User: The target is a putative bacterial PilT-like protein. Where does this antibody Fv sit on it?

Target: MLAFLFKERGYEKILDLLEKAAQTDQVLFIAAPNWAEVRYMVERKVGAGRWSEVQHKLLGLPLEVVPADQPLAELAGEIKAIRKMSLADCFAAALARQKKADLYTGDPEFKSVEKDIKVLWL

Starting Fv: VH: EVQLVQSGAEVKKPGSSVKVSCKASGYILINRGLSWVRQAPGQGLEWMGEIFPLYDIRYYAQKFQGRVTITADESTSTAYMELSSLRSEDTAVYYCARIILFGGEGFLYWGQGTLVTVSS VL: NFMLTQPHSVSESPGKTVTISCTRSSGSIGSSSVQWYQQRPGSAPTTVIYRNSKRPSGVPDRFSGSIDSSSNSASLTISGLKTEDEADYYCQSFDYSAFTAVFGGGTKLTVL

This is the structural model for those sequences.
């Protein structure tokens, strides 16, 4: 989920998208593989030395990093087998199904799963 | 509507401790960061520290390190700030404030304040 | 460590526009977000601007905020001044090197 937010241009636009996503009084979930994408995108953009500042900013979100355990991995693999999506995107979709949660994304690849998952387009 | 309701005013002696409560309603306490800020009479605002209950993470301003403890109790939707070894310069109004959605860099909603008077 | 400097007081007539400055002493004003708080006498602060220019729900659009890198400052602008706007106003930013919130000294706004 958050991994797709960092594909947007501009740091301020990413913050706006995250703020909009967090307006509900519910915990936001991100799969561990997508969290890895958040880190490498941040480090590419602002440098490795600034990661701790970004982490502190993200603590303001009620965000839970969900481990890629065997049930989640099997569900992501099932999606990967029938959809043209990256494995990381398949983890995001699998997590949305497992948590019965809405998926926040700006990545048009998720149109292929829109019948199965409610997508809240960013 | 988000509300932060704090405990009542207290009068304390130097060397004692005070524990101020902050009851949250209109949102889920554990899902948001919460800070404590104080204001001495006729003075500006001074940050004391914060808690992110979902992560069980706390940060304290260096000035208060060792004297301040910030906690949260999800079952009662109540946060607490305890300040020990009180001095007369600790006389202030103490506020709890909900952190903005990003970064703990600022505050969005404020409690009504709790006057703590430290006098011999 | 940096400081935020505000004028001690400003005054202006109802219906007019006032701008309150907040100047950062070292490092860039843009390195962390700037907030603005309104505090009426005897009351808790309320947030009128966060993340440089955003208004919380319920804050009138006559309140606006901005930052300016060339003067290393933030500004709160209040248009269409009303007598209920008479209050103390504080800017605030966060210092990641000292790991603390930094408040300006406050500005007393008088509406005459």
């Amino acid at each position: 989920m958050l991994a797709f937010l960092f594909k947007e241009r501009g740091y301020e636009k990413i913050l706006d998208l995250l703020e909009k996503a967090a307006q509900t009084d519910q915990v936001l979930f991100i799969a561990a593989p997508n969290w890895a994408e958040v880190r490498y995108m941040v480090e590419r953009k602002v440098g490795a030395g600034r990661w701790s500042e970004v982490q502190h900013k993200l603590l303001g979100l009620p965000l839970e990093v969900v481990p890629a355990d065997q049930p989640l991995a099997e569900l992501a693999g099932e999606i990967k087998a029938i959809r043209k999506m990256s494995l990381a995107d398949c983890f995001a979709a699998a997590l949305a199904r497992q948590k019965k949660a809405d998926l926040y994304t700006g990545d048009p690849e998720f149109k292929s799963v829109e019948k199965d998952i409610k997508v809240l387009w960013l | 509507e988000v509300q932060l309701v704090q405990s009542g005013a207290e009068v304390k002696k130097p060397g004692s401790s005070v524990k101020v409560s902050c009851k949250a309603s209109g949102y889920i306490l554990i899902n948001r960061g919460l800070s404590w800020v104080r204001q001495a009479p006729g003075q500006g605002l001074e940050w004391m520290g914060e808690i992110f209950p979902l992560y069980d993470i706390r940060y304290y301003a260096q000035k208060f390190q060792g004297r301040v403890t910030i906690t949260a109790d999800e079952s009662t939707s109540t946060a607490y700030m305890e300040l020990s070894s009180l001095r007369s310069e600790d006389t202030a109004v103490y506020y709890c404030a909900r952190i903005i959605l990003f970064g703990g860099e600022g505050f969005l909603y404020w409690g009504q304040g709790t006057l703590v008077t430290v006098s011999s | 460590n940096f400081m935020l400097t505000q004028p001690h007081s400003v005054s202006e007539s109802p219906g007019k526009t006032v701008t309150i400055s907040c100047t950062r002493s070292s490092g860039s004003i843009g390195s962390s977000s700037v907030q603005w708080y309104q505090q009426r006498p005897g009351s808790a602060p309320t947030t009128v601007i966060y993340r440089n220019s955003k208004r919380p729900s319920g804050v009138p659009d006559r309140f606006s905020g901005s930052i300016d890198s060339s003067s290393n400052s933030a500004s709160l602008t209040i248009s269409g001044l009303k007598t209920e706007d008479e209050a103390d106003y504080y800017c605030q930013s966060f210092d990641y090197s000292a790991f603390t919130a930094v408040f300006g000294g406050g500005t007393k706004l008088t509406v005459l």

Expert: It covers the target's helical stretches around Glu19 and His56, plus loop residues such as Asp25 and Pro62. Each chain is numbered sequentially. All structures and binding changes here are computed predictions, not laboratory measurements. Each variant is compared with the reference, the best design so far.

User: VL Lys54 forms a salt bridge with target Asp16. Should Lys54Asn keep, gain or lose binding?

Expert: It is predicted to keep it, and the reference stands. Asparagine makes no lasting contact, so that bridge seems dispensable.

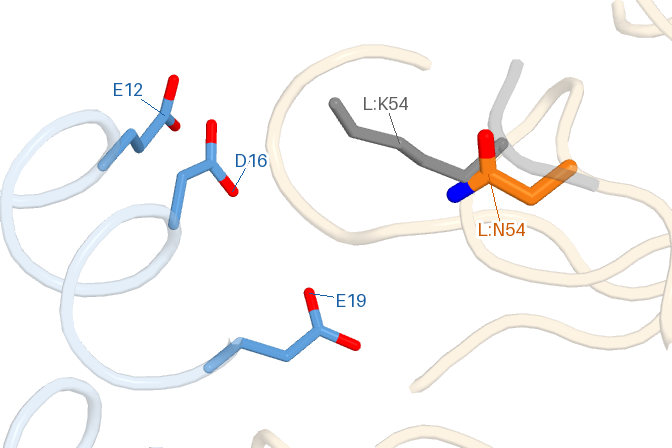
VL Lys54Asn, old side chain gray and new orange, with target Glu12, Asp16 and Glu19 in blue. Only one of the repeated predictions is pictured each time, with dashes for its possible hydrogen bonds; only those that persist from model to model count as bonds in the text.

User: VH Tyr55 touches target Leu59 and Leu63 and hydrogen-bonds to the nearby backbone. Does binding survive Tyr55Asp intact?

Expert: No, predicted binding weakens sharply, with no reliable pose. Burying a charge among leucines is probably costly.

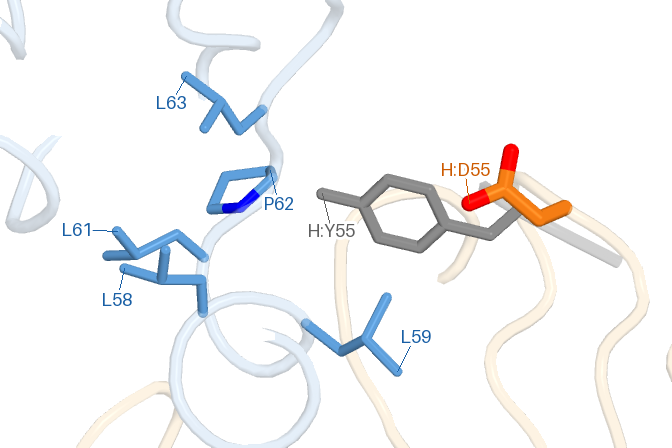
VH Tyr55Asp, overlaid on the reference pose, near target Leu59 and Leu63.

User: VH Gly103 hydrogen-bonds through its backbone to target His56 and Lys57, and VL Phe99 touches that histidine. Does VH Gly103Gln + VL Phe99Arg improve recognition?

Expert: No, predicted recognition worsens greatly, leaving placement uncertain. Crowding by glutamine or trading a ring for a charge could be responsible.

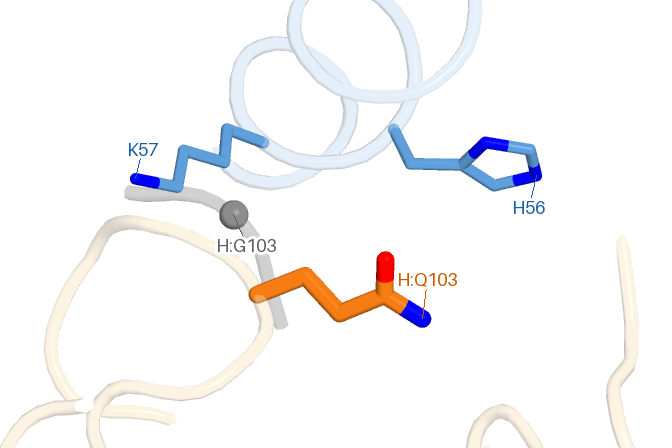
VH Gly103Gln beside target His56 and Lys57.

User: VL framework Tyr50 lies against target Glu19 and hydrogen-bonds to it. Does Tyr50Arg hold on more tightly?

Expert: Seemingly not; its modelled grip loosens, without a dependable pose. Arginine may fit poorly beside VL Arg51, which already pairs with that glutamate.

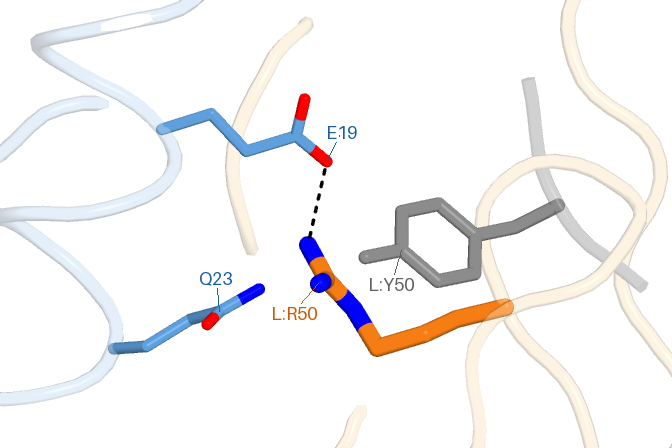
VL Tyr50Arg near target Glu19 and Gln23.

User: VH Gly104 only grazes target His56. Is Gly104Glu expected to keep, gain or lose binding?

Expert: It is expected to keep it, so the reference stays. Glutamate meets target Lys57, but VH Gly103 loses its backbone bond there, perhaps cancelling any benefit.

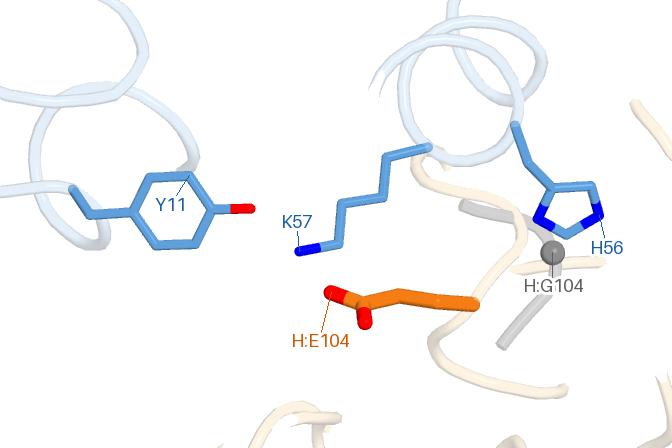
VH Gly104Glu near target His56 and Lys57, with the old binder overlaid on the new pose.

User: VH Glu50 hydrogen-bonds to target His56. Does binding survive Glu50Tyr?

Expert: No, computed binding falls steeply, and no clear pose emerges. The bulky ring may crowd a histidine already surrounded by aromatics.

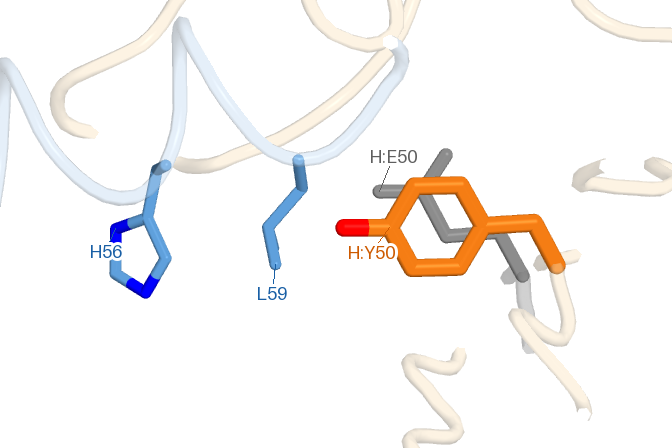
VH Glu50Tyr near target His56 and Leu59.

User: VH Leu54 touches target Pro62, while VH Leu101 touches target Glu19 and shares a backbone hydrogen bond with target Leu61. Does Leu54Asn + Leu101Lys improve recognition?

Expert: No, predicted recognition worsens and the pose is uncertain. Both positions become polar, so lost nonpolar packing at either could explain it.

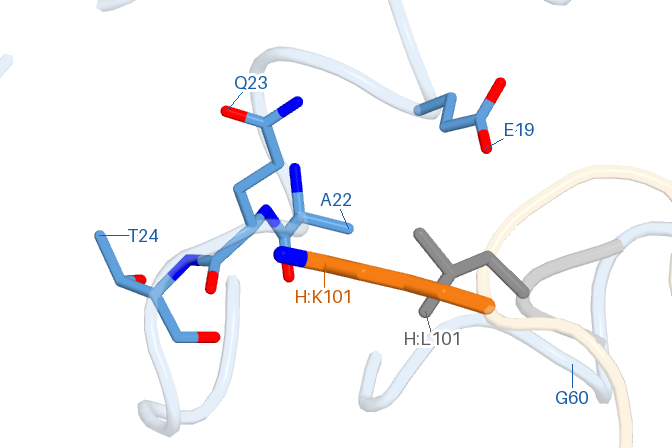
VH Leu101Lys, overlaid on the reference pose, near target Glu19 and Ala22.

User: VH Tyr59 rests against target His56 and Leu59. Does VH Tyr59Val + Leu101Arg, again changing the leucine by target Glu19, hold tighter?

Expert: Seemingly not; its predicted grip loosens drastically, with no trustworthy placement. Valine's shorter reach, arginine's charge or both may be responsible.

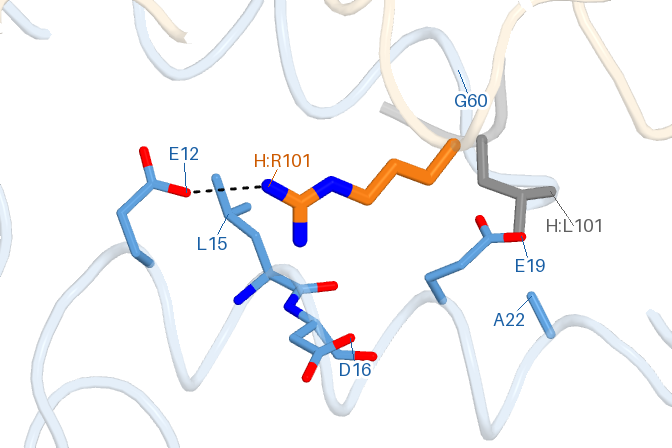
VH Leu101Arg near target Leu15, Glu19 and Ala22.

User: Returning to VH Tyr55, against target Leu59 and Leu63, should Tyr55Ala keep, gain or lose binding?

Expert: It is predicted to keep it, leaving the reference unchanged. Alanine only brushes target Leu59, while VH Leu54 picks up target Leu63 and Glu64. This suggests that aspartate's charge mattered more than losing the ring.

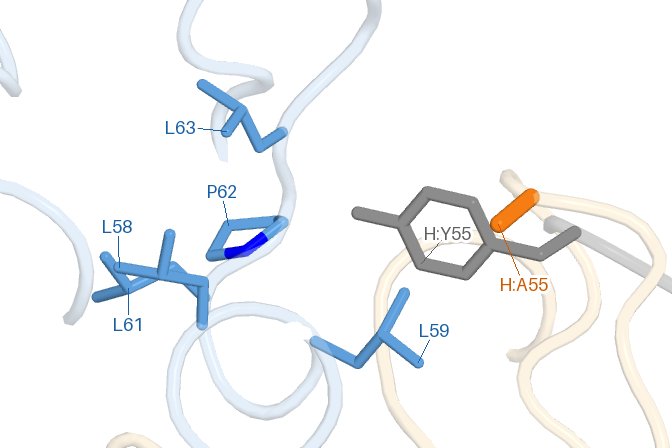
VH Tyr55Ala near target Leu59, Leu61 and Leu63.

User: VH Arg32 salt-bridges to target Asp25, touches Pro62 and hydrogen-bonds to the target backbone at Ala22 and Thr24. Does binding survive Arg32Leu intact?

Expert: No, it is predicted to weaken, with no settled pose. The likely reason is that leucine's side chain cannot supply those polar bonds.

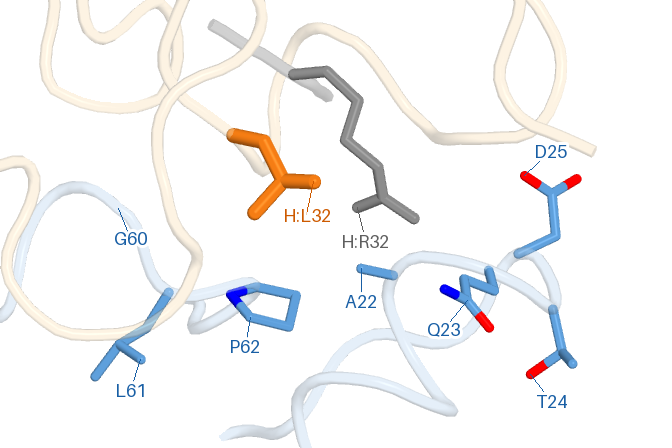
VH Arg32Leu near target Ala22, Thr24 and Asp25.

User: VH Phe102 nestles against target Leu15, Lys57 and Leu61. Does Phe102Tyr improve recognition?

Expert: No; modelled recognition is about the same, and the reference stands. Tyrosine exchanges target Leu61 for Tyr11 and retains the other partners, so either ring seems acceptable.

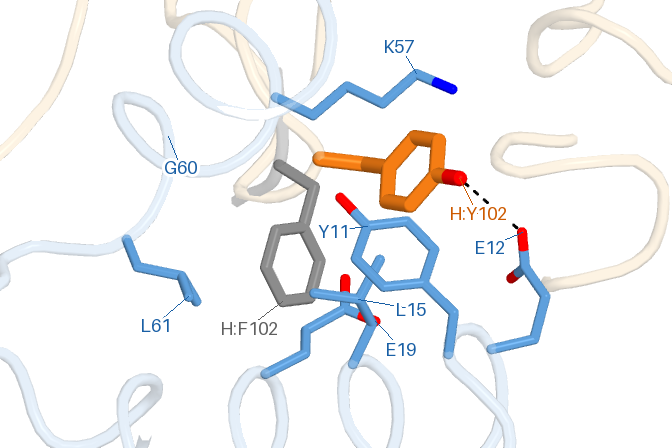
VH Phe102Tyr among target Tyr11, Leu15, Lys57 and Leu61.

User: VH Ile28 touches target Asp25 and bonds to it through its backbone, as VH Gly103 bonds to target His56 and Lys57. Does Ile28Thr + Gly103Ala hold tighter?

Expert: Seemingly yes; predicted binding improves, making this the reference. Threonine adds a side-chain hydrogen bond to target Asp25. Alanine presses against target Lys57 and keeps that backbone bond, though it and VH Glu50 lose their bonds to target His56. Either the hydroxyl or the added methyl could explain the gain.

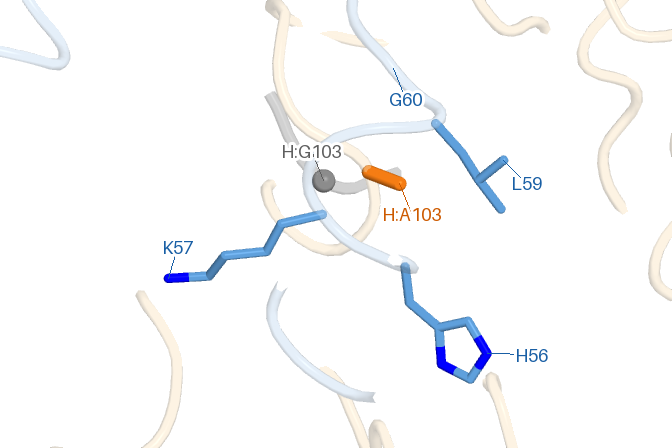
VH Gly103Ala beside target His56 and Lys57.

User: VL Phe94 has no persistent target contact in this reference. Should Phe94Trp keep, gain or lose binding?

Expert: It is predicted to gain, and becomes the reference. Tryptophan reaches target His56, which now hydrogen-bonds to VH Glu50 and VL Tyr96; that tyrosine also bonds to target Glu53's backbone. The larger ring probably fills out the pocket around the histidine.

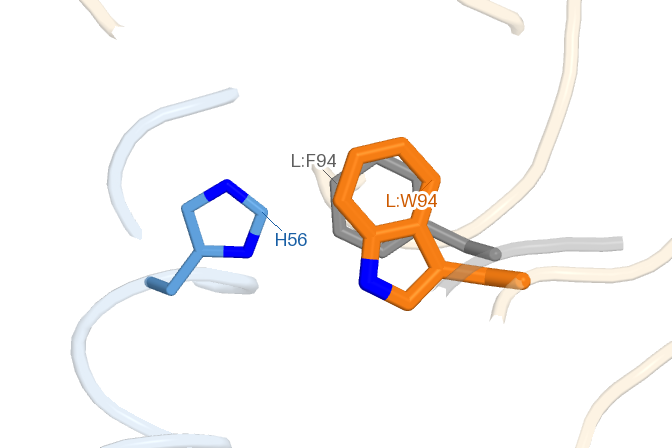
VL Phe94Trp beside target His56.

User: VH Asn31 touches target Pro62, and VH Gly104 skims target His56 and Lys57. Does Asn31Gln + Gly104Ser improve recognition?

Expert: No, predicted recognition is far worse. Glutamine shifts to target Val27, serine hydrogen-bonds to target His56, and VH Phe102 and VL Tyr96 lose target Leu58 and Lys57, respectively. These exchanges do not readily explain so large a drop or single out either replacement.

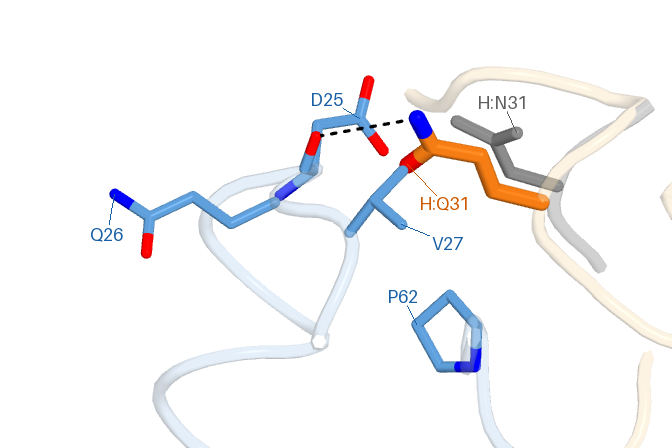
VH Asn31Gln near target Asp25, Val27 and Pro62.

User: VH Leu54 rests on target Pro62. Does Leu54Phe hold on more tightly?

Expert: Seemingly yes; its modelled grip tightens, and it becomes the reference. Phenylalanine spans target Val27, Pro62 and Leu63, while VH Tyr55 gains packing against target Leu61. The broader ring likely covers this nonpolar patch better.

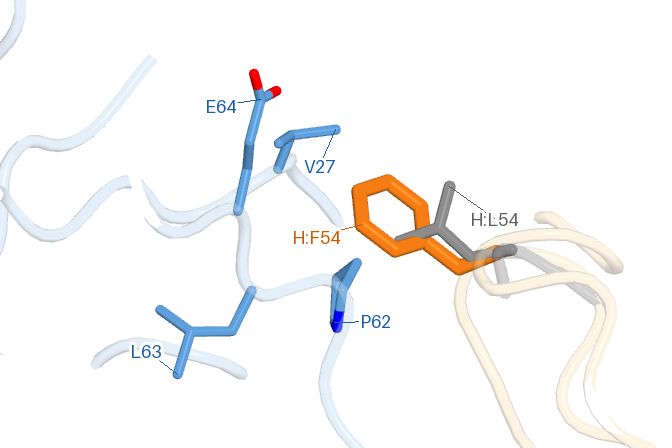
VH Leu54Phe near target Val27, Pro62 and Leu63.

User: VH Phe102 now contacts target Leu15, Leu18, Lys57, Leu58 and Leu61. Does binding survive Phe102Glu intact?

Expert: No, predicted binding weakens severely. Glutamate retains only target Leu15, and VL Tyr96 loses its hydrogen bonds. A carboxylate presumably suits this leucine-lined pocket poorly.

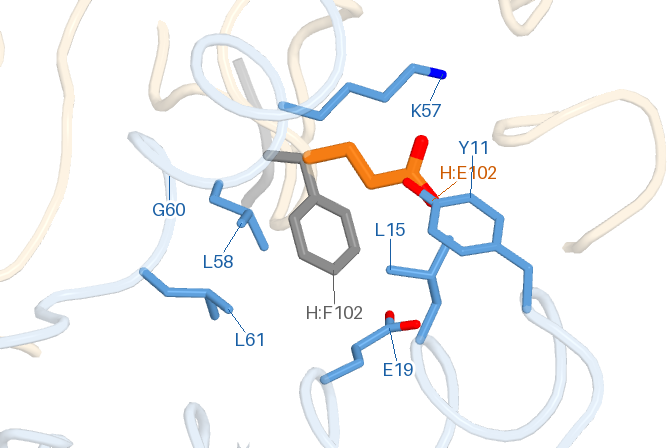
VH Phe102Glu among target Leu15, Lys57, Leu58 and Leu61.

User: Which design ranks best overall?

Expert: The one carrying VH Ile28Thr + VH Leu54Phe + VH Gly103Ala + VL Phe94Trp, predicted to bind far better than the start.

Its sequence: VH: EVQLVQSGAEVKKPGSSVKVSCKASGYTLINRGLSWVRQAPGQGLEWMGEIFPFYDIRYYAQKFQGRVTITADESTSTAYMELSSLRSEDTAVYYCARIILFAGEGFLYWGQGTLVTVSS VL: NFMLTQPHSVSESPGKTVTISCTRSSGSIGSSSVQWYQQRPGSAPTTVIYRNSKRPSGVPDRFSGSIDSSSNSASLTISGLKTEDEADYYCQSWDYSAFTAVFGGGTKLTVL

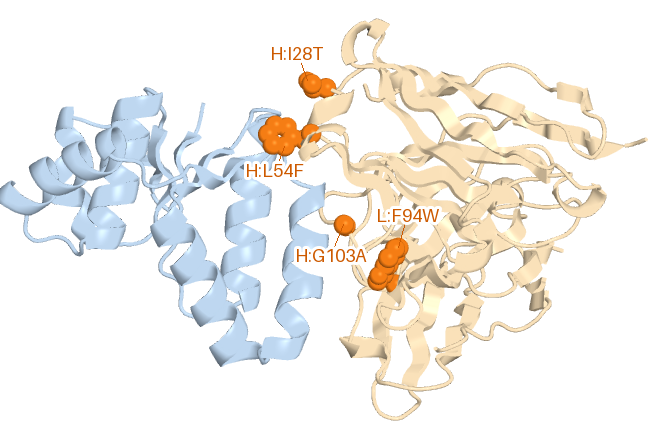
The final complex, target pale blue and binder pale orange, with side chains differing from the start as orange spheres.

User: What does this target want from a binder?

Expert: The predictions favor aromatics on its nonpolar patches: phenylalanine or tyrosine at VH 102 among the target's leucines, and phenylalanine at VH 54 over target Pro62. Around target His56, they favor tryptophan at VL 94 and glutamate over tyrosine at VH 50. They also favor keeping VH Arg32 near target Ala22 and tyrosine at VL 50. VH Thr28 and Ala103 are supported only as a pair, while VL 54 tolerates asparagine and VH 55 alanine.

They argue against acidic side chains at VH 55 or 102. Positive charge at VH 101 or VL 99 is suspect too, though it appears only alongside other replacements.